Engineer: The target is a D-isomer specific 2-hydroxyacid dehydrogenase catalytic domain-containing protein from Blastopirellula.

Target sequence: MKIVYFTRDLLFPSKAQHAARMGGVTLQLVGSPQQCADAVDDDTHRVVVDLGSTSEPLADLAAALLAKKPELDLIAYGPHVQTDRLADAKSAGFRTMSNGQVHSGMNVVFGE

Starting minibinder: SIAELWREANEAAREDPRVGERLGSERMQGKLRALASWAERHPEHLPEVITAFRRMIELARRQ

Predicted complex (target, then binder):
């Protein structure tokens, strides 16, 4: 079972990797939309996008991911004040979370 | 075509109210609209979109 994690943050991924290890999940870090789409395979059940450290448009990314595997659980998270960015992610097919929600639910987001 | 895919979704929803509830959920509608919009912006991706859209209808039927 694999989660693909699109982030450019340098520090937080170590906490996400720990949560993934505790849950027996393979966490693959990617740094671009193309790497994100390329990483999705039959073992991938979730893609998590860090809106706080990325700025790319989400509509084409979400569509490319869903075209590869429509069953994917798509999560986008970021600062709660970035309301337009979060709304764009929701419109693109992501369920959205605040940074705080991810931090409180690390084991669920990255470990299940 | 995209219009045909939406007709397929509507027909599946008419045949079974449970399928209609699943396809009509906010999450599922977001995904279906994302796929449809992508094919409209990038017609070269239409074959992939057709496959994924129909897969989502099938997933809704199997619930």

Analyst: The structures and binding effects here may be plausible, but all are computed rather than measured.

Engineer: The first variant changes the binder's alanine 52 to valine. In helix 4, Ala52 rests against the target's Ala67. What happens?

Analyst: Predicted binding is weaker, and the complex cannot be placed reliably. Valine's branched side chain may be too bulky for this close contact.

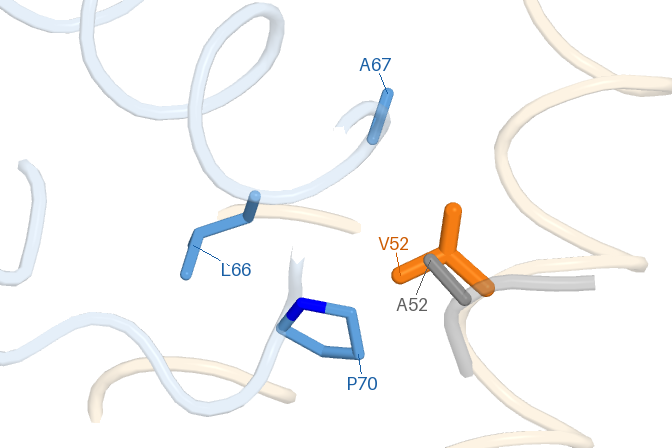
Alanine 52 to valine near target Leu66, Ala67 and Pro70, with the old side chain gray, the new one orange and target residues blue. Each close-up shows one of several predicted models, with close polar atoms joined by dashes; a bond that most other predictions lack is treated as absent in the text.

Engineer: What about leucine 35 to isoleucine, in helix 3? Leu35 touches the target's Leu66 and Ala67.

Analyst: It is predicted to be neutral, so the starting design stays. Ile35 meets the target's Ala63 and Leu66, apparently trading one nonpolar contact for another.

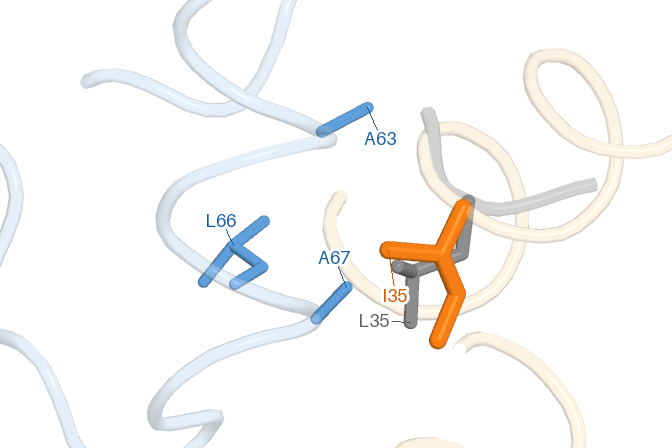
Leucine 35 to isoleucine beside target Ala63, Leu66 and Ala67.

Engineer: Back at the contact with target Ala67, how does alanine 52 to tryptophan fare?

Analyst: It is inferior by the score, with no dependable binding arrangement. Both larger residues do worse, which suggests there is little room here.

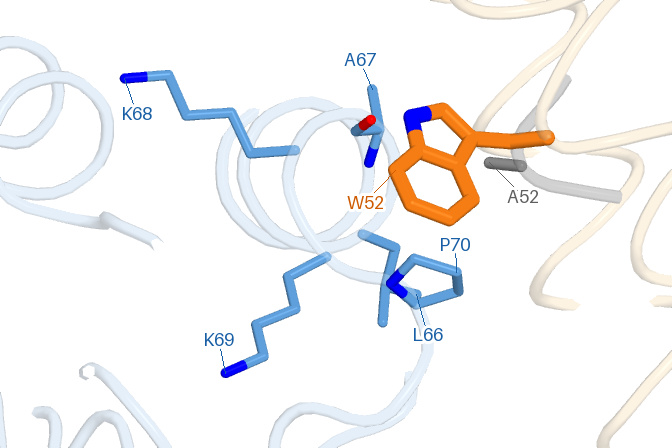
Alanine 52 to tryptophan near target residues Leu66 through Pro70.

Engineer: Next is lysine 31 to glutamine, in helix 3. Lys31 lies against the target's Leu66 and hydrogen-bonds to the backbone of its Leu72.

Analyst: Predicted affinity increases greatly, and this becomes the running best. Gln31 keeps the Leu66 contact but now touches the target's Gly93 and hydrogen-bonds to its backbone. The binder's Arg27 also reaches Gly93 and its Ala34 meets target Ala59, while its Met56 leaves target Pro70. A shorter, neutral amide probably satisfies the backbone without burying a charge beside leucine.

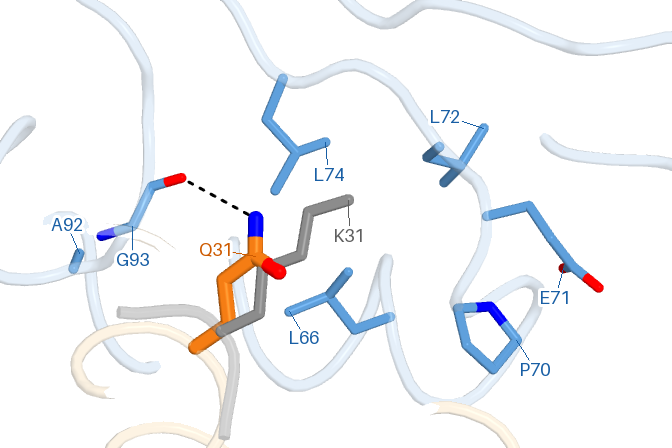
Lysine 31 to glutamine among target residues including Leu66, Leu72 and Gly93.

Engineer: With Gln31 in place, what does glycine 30 to valine do? Gly30 just grazes the target's Ser91, Ala92 and Gly93.

Analyst: Predicted binding is much weaker. Val30 presses against target Ser91 and the binder's Met56 regains target Pro70, but its Arg27, Ala34 and Glu48 lose their contacts with target Gly93, Ala59 and Ala67, respectively. The rigid, branched side chain may shift helix 3.

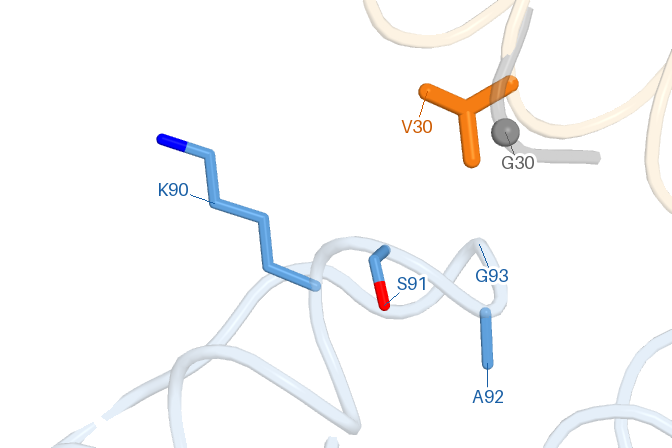
Glycine 30 to valine beside target Lys90, Ser91, Ala92 and Gly93.

Engineer: Now take arginine 27 to serine, glutamine 31 to tryptophan and leucine 59 to isoleucine together. On the target, Arg27 touches Gly93 and Arg95, Gln31 holds Leu66 and Gly93, and Leu59, in helix 4, meets Pro70 and Glu71.

Analyst: The combination is predicted to be strongly deleterious, and no trustworthy complex emerges. Replacing the amide at 31 with a large ring is a plausible cause, but the three effects cannot be separated.

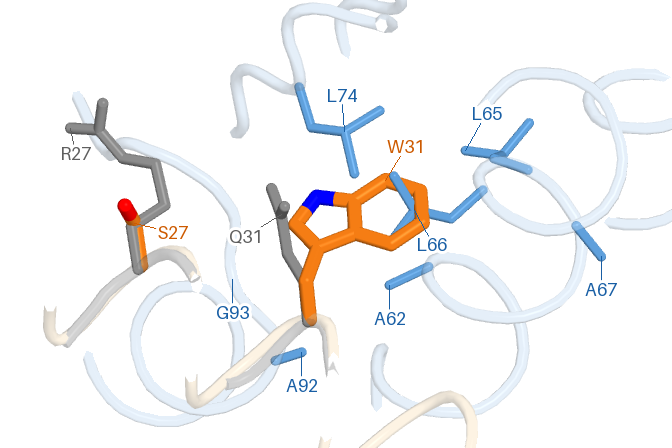
Glutamine 31 to tryptophan and arginine 27 to serine, overlaid on the earlier pose near target Leu66, Leu74 and Gly93.

Engineer: And glutamate 15 to arginine? Glu15 is in helix 1 and makes no lasting contact with the target.

Analyst: Predicted binding is stronger, so Arg15 joins Gln31 in the running best. It stays clear of the target too, and contacts do not explain the gain.

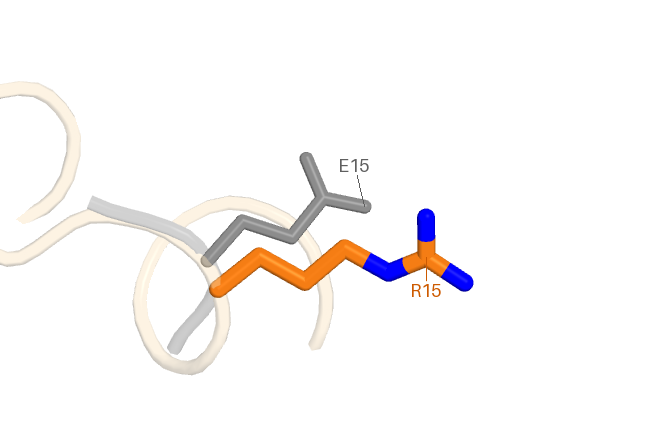
Glutamate 15 to arginine, with no target residue close enough to draw.

Engineer: How about arginine 41 to lysine? Arg41, in helix 3, forms a salt bridge with the target's Asp60.

Analyst: Predicted affinity is essentially unchanged, and Arg41 stays. Lys41 keeps the bridge, so either positive side chain seems to serve. The binder's Trp38 gains a contact with target Ala67, and its Arg27 no longer sits close to the like charge of target Arg95.

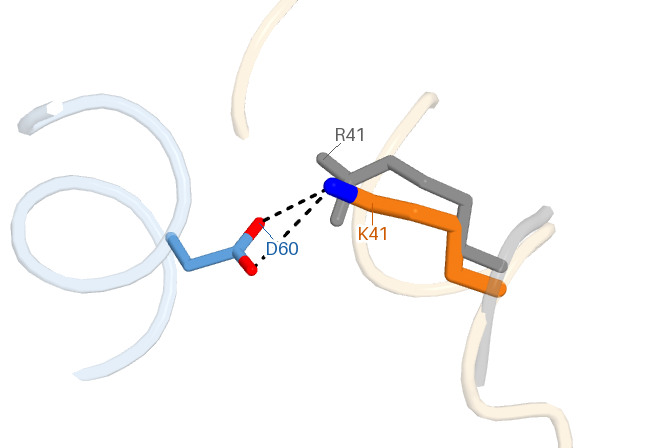
Arginine 41 to lysine opposite target Asp60.

Engineer: Consider glutamine 31 to phenylalanine, alanine 34 to isoleucine and leucine 59 to arginine. On the target, Gln31 contacts Leu66 and Gly93, Ala34 contacts Ala59, and Leu59 contacts Pro70 and Glu71.

Analyst: This variant is far inferior by the score, and its placement is uncertain. Phenylalanine cannot make glutamine's hydrogen bond, and isoleucine may crowd helix 3, though no single mutation can be blamed.

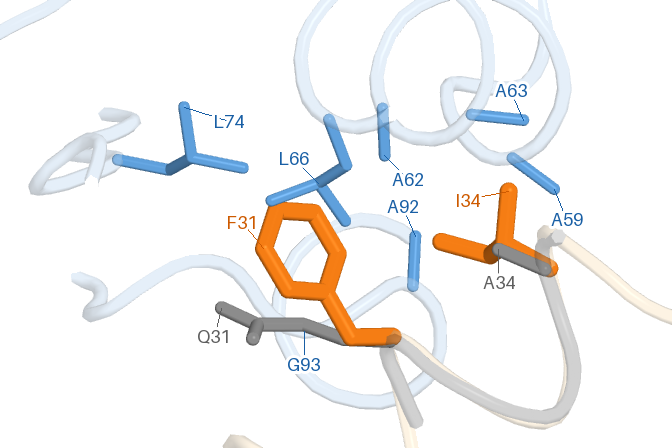
Glutamine 31 to phenylalanine and alanine 34 to isoleucine, overlaid on the earlier pose near target Ala59, Leu66 and Gly93.

Engineer: What of tryptophan 38 to leucine? From helix 3, Trp38 covers the target's Asp60, Ala63 and Ala64.

Analyst: Predicted affinity decreases sharply, with no reliable docking. The target's alanines offer a shallow surface that a broad ring can cover and leucine probably cannot.

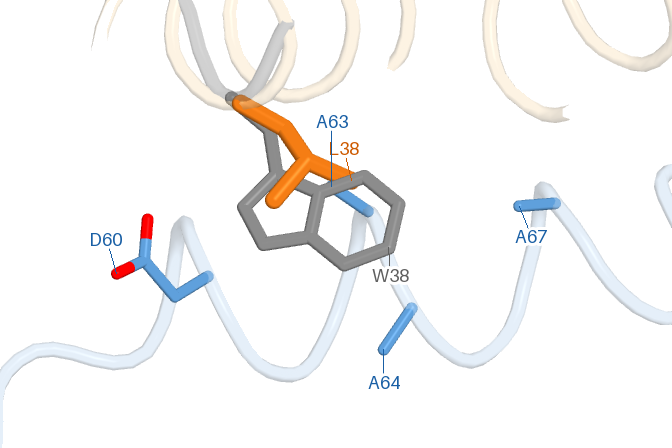
Tryptophan 38 to leucine, overlaid on the earlier pose beside target Asp60, Ala63, Ala64 and Ala67.

Engineer: Another variant combines glutamate 26 to lysine, histidine 42 to tryptophan and leucine 59 to alanine. Glu26, in helix 3, makes a salt bridge with target Lys90, the loop residue His42 brushes target Asp60, and Leu59 leans on target Pro70 and Glu71.

Analyst: Predicted binding is much weaker. None of the new residues keeps hold of the target, although the binder's Ala52 and Met56 now touch its Pro70. Charge reversal near Lys90 or the smaller residue at 59 could contribute, but neither is isolated.

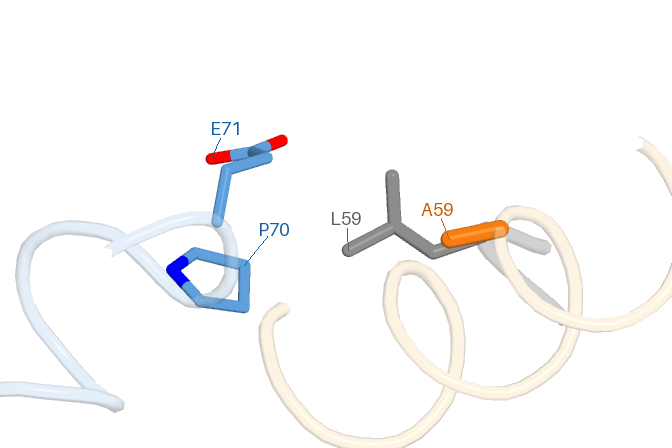
Leucine 59 to alanine beside target Pro70 and Glu71.

Engineer: What does glutamate 40 to lysine do? Glu40 is in helix 3 but does not engage the target.

Analyst: It is predicted to be deleterious. Lys40 finds no partner on the target either, so contacts leave the loss unexplained.

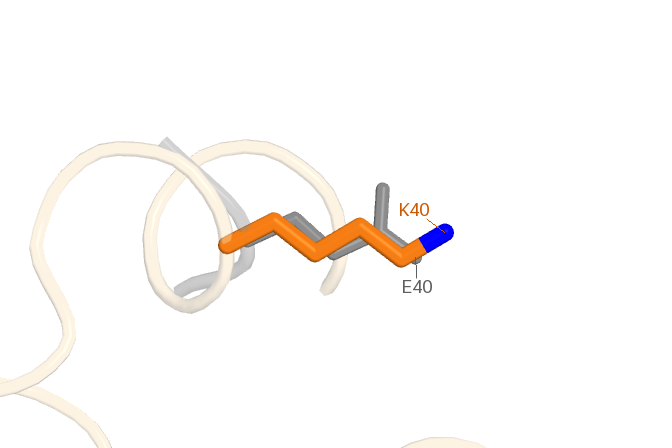
Glutamate 40 to lysine, with no target residue near enough to show.

Engineer: Suppose we change asparagine 10 to glutamate, arginine 18 to glutamine and methionine 28 to threonine. They sit in helices 1, 2 and 3, respectively, none in consistent contact with the target.

Analyst: The set is predicted to be beneficial, and all three enter the running best. The new residues also stay off the target. The binder's Glu26 loses its contact and salt bridge with target Lys90, and the close like-charge pairing of its Arg27 with target Arg95 disappears. Less repulsion might help, but the Lys41 variant shed that pairing without a gain, so the cause is unclear.

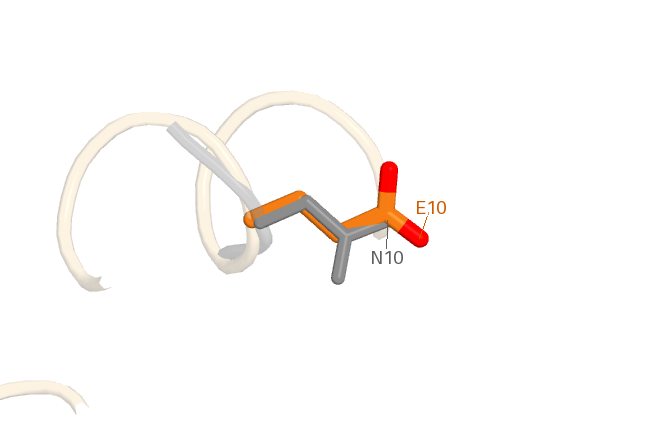
Asparagine 10 to glutamate, with no target residue within drawing range.

Engineer: And leucine 35 to lysine? Leu35 now nestles against the target's Ala63, Leu66 and Ala67.

Analyst: Predicted affinity decreases steeply, and no convincing complex forms. Since isoleucine is tolerated, the likely problem is a charge buried in a nonpolar patch.

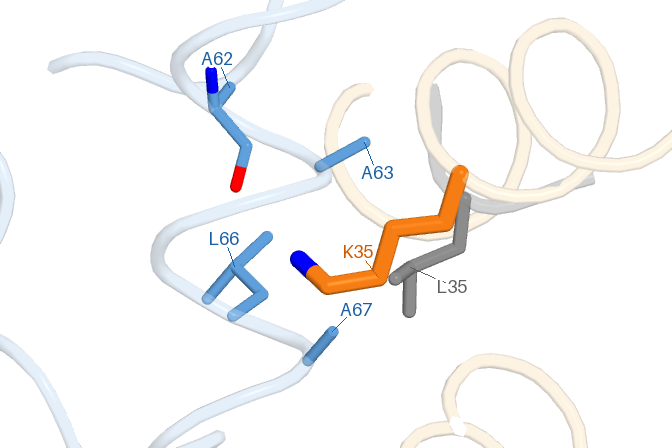
Leucine 35 to lysine, overlaid on the earlier pose beside target Ala62, Ala63, Leu66 and Ala67.

Engineer: How does glycine 30 to asparagine fare? Gly30 still skims the target's Ser91, Ala92 and Gly93.

Analyst: Predicted binding is about the same, so glycine stays. Asn30 touches target Ser91 and hydrogen-bonds to the backbone of target Lys90, while the binder's Ala34 loses target Ala59. Unlike valine, a polar residue that branches farther out can apparently compensate for the space it takes.

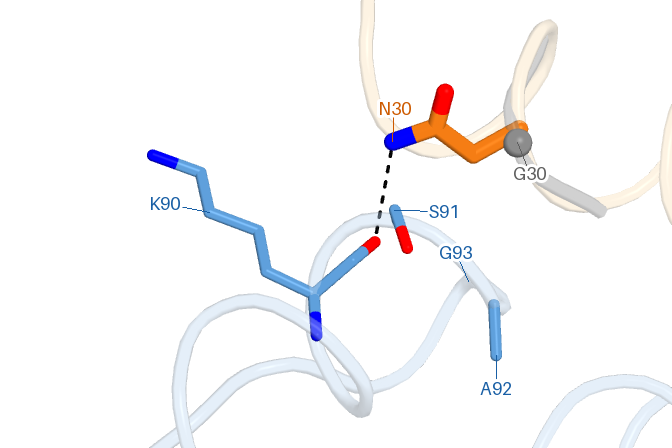
Glycine 30 to asparagine beside target Lys90, Ser91, Ala92 and Gly93.

Engineer: What about glutamate 48 to leucine, in helix 4? Glu48 lies against the target's Ala67.

Analyst: It is predicted to be neutral and is not kept. Leu48 only grazes that alanine, and the binder's Leu35 and Ala52 lose touch with it. The added hydrophobicity seems to find little to cover.

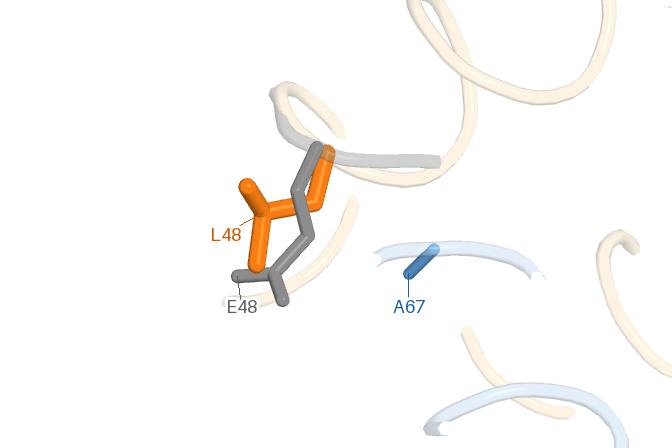
Glutamate 48 to leucine near target Ala67.

Engineer: And glutamate 26 to proline? Glu26 now makes only a glancing contact with target Lys90.

Analyst: Predicted affinity hardly moves, so Glu26 stays. Pro26 does not engage the target, but there is little contact to lose, and proline is often tolerated near the start of a helix.

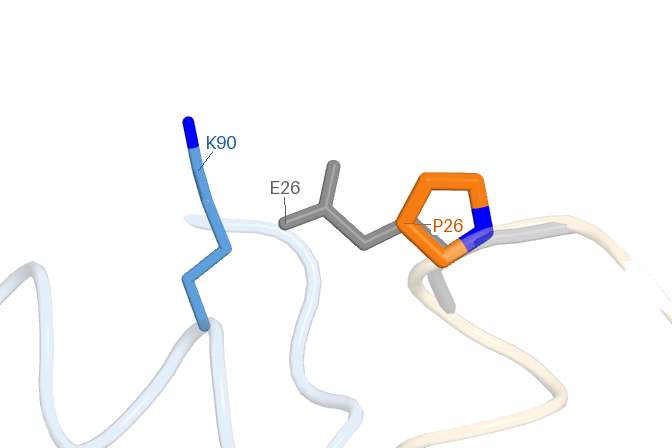
Glutamate 26 to proline near target Lys90.

Engineer: Which design is best overall?

Analyst: The one carrying Glu10, Arg15, Gln18, Thr28 and Gln31. Its predicted binding is far stronger than the starting design's, and its interface is modelled with confidence.

Final sequence: SIAELWREAEEAARRDPQVGERLGSERTQGQLRALASWAERHPEHLPEVITAFRRMIELARRQ

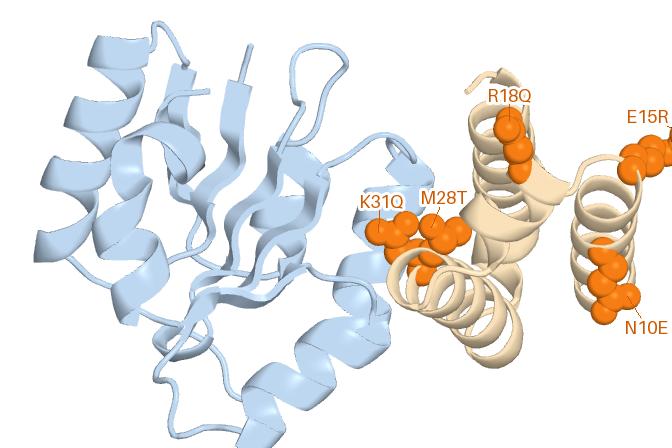
The final complex, with the target pale blue, the binder pale orange and side chains that differ from the start as orange spheres.

Engineer: So what does this target want from a binder?

Analyst: The predictions favor an interface carried by helices 3 and 4. In helix 3, they favor glutamine at 31 to bond with the target's Gly93 backbone, leucine or isoleucine at 35 against its Ala63 and Leu66, tryptophan at 38 over its Ala63 and Ala64, and arginine or lysine at 41 opposite its Asp60. Position 30 accepts glycine or asparagine, and in helix 4, position 52 is best left as alanine against target Ala67.

The binder's Arg27 and Ala34 add contacts, and its Arg55, Met56 and Leu59 cover target Pro70 and Glu71, with Arg55 forming a salt bridge to that glutamate. None of these is varied alone, so their requirements are less certain.

The predictions disfavor valine at 30, a charge at 35, shrinking 38 to leucine, lysine at 40 and bulk at 52. Aromatic residues at 31 are suspect too, though they appear only alongside other mutations.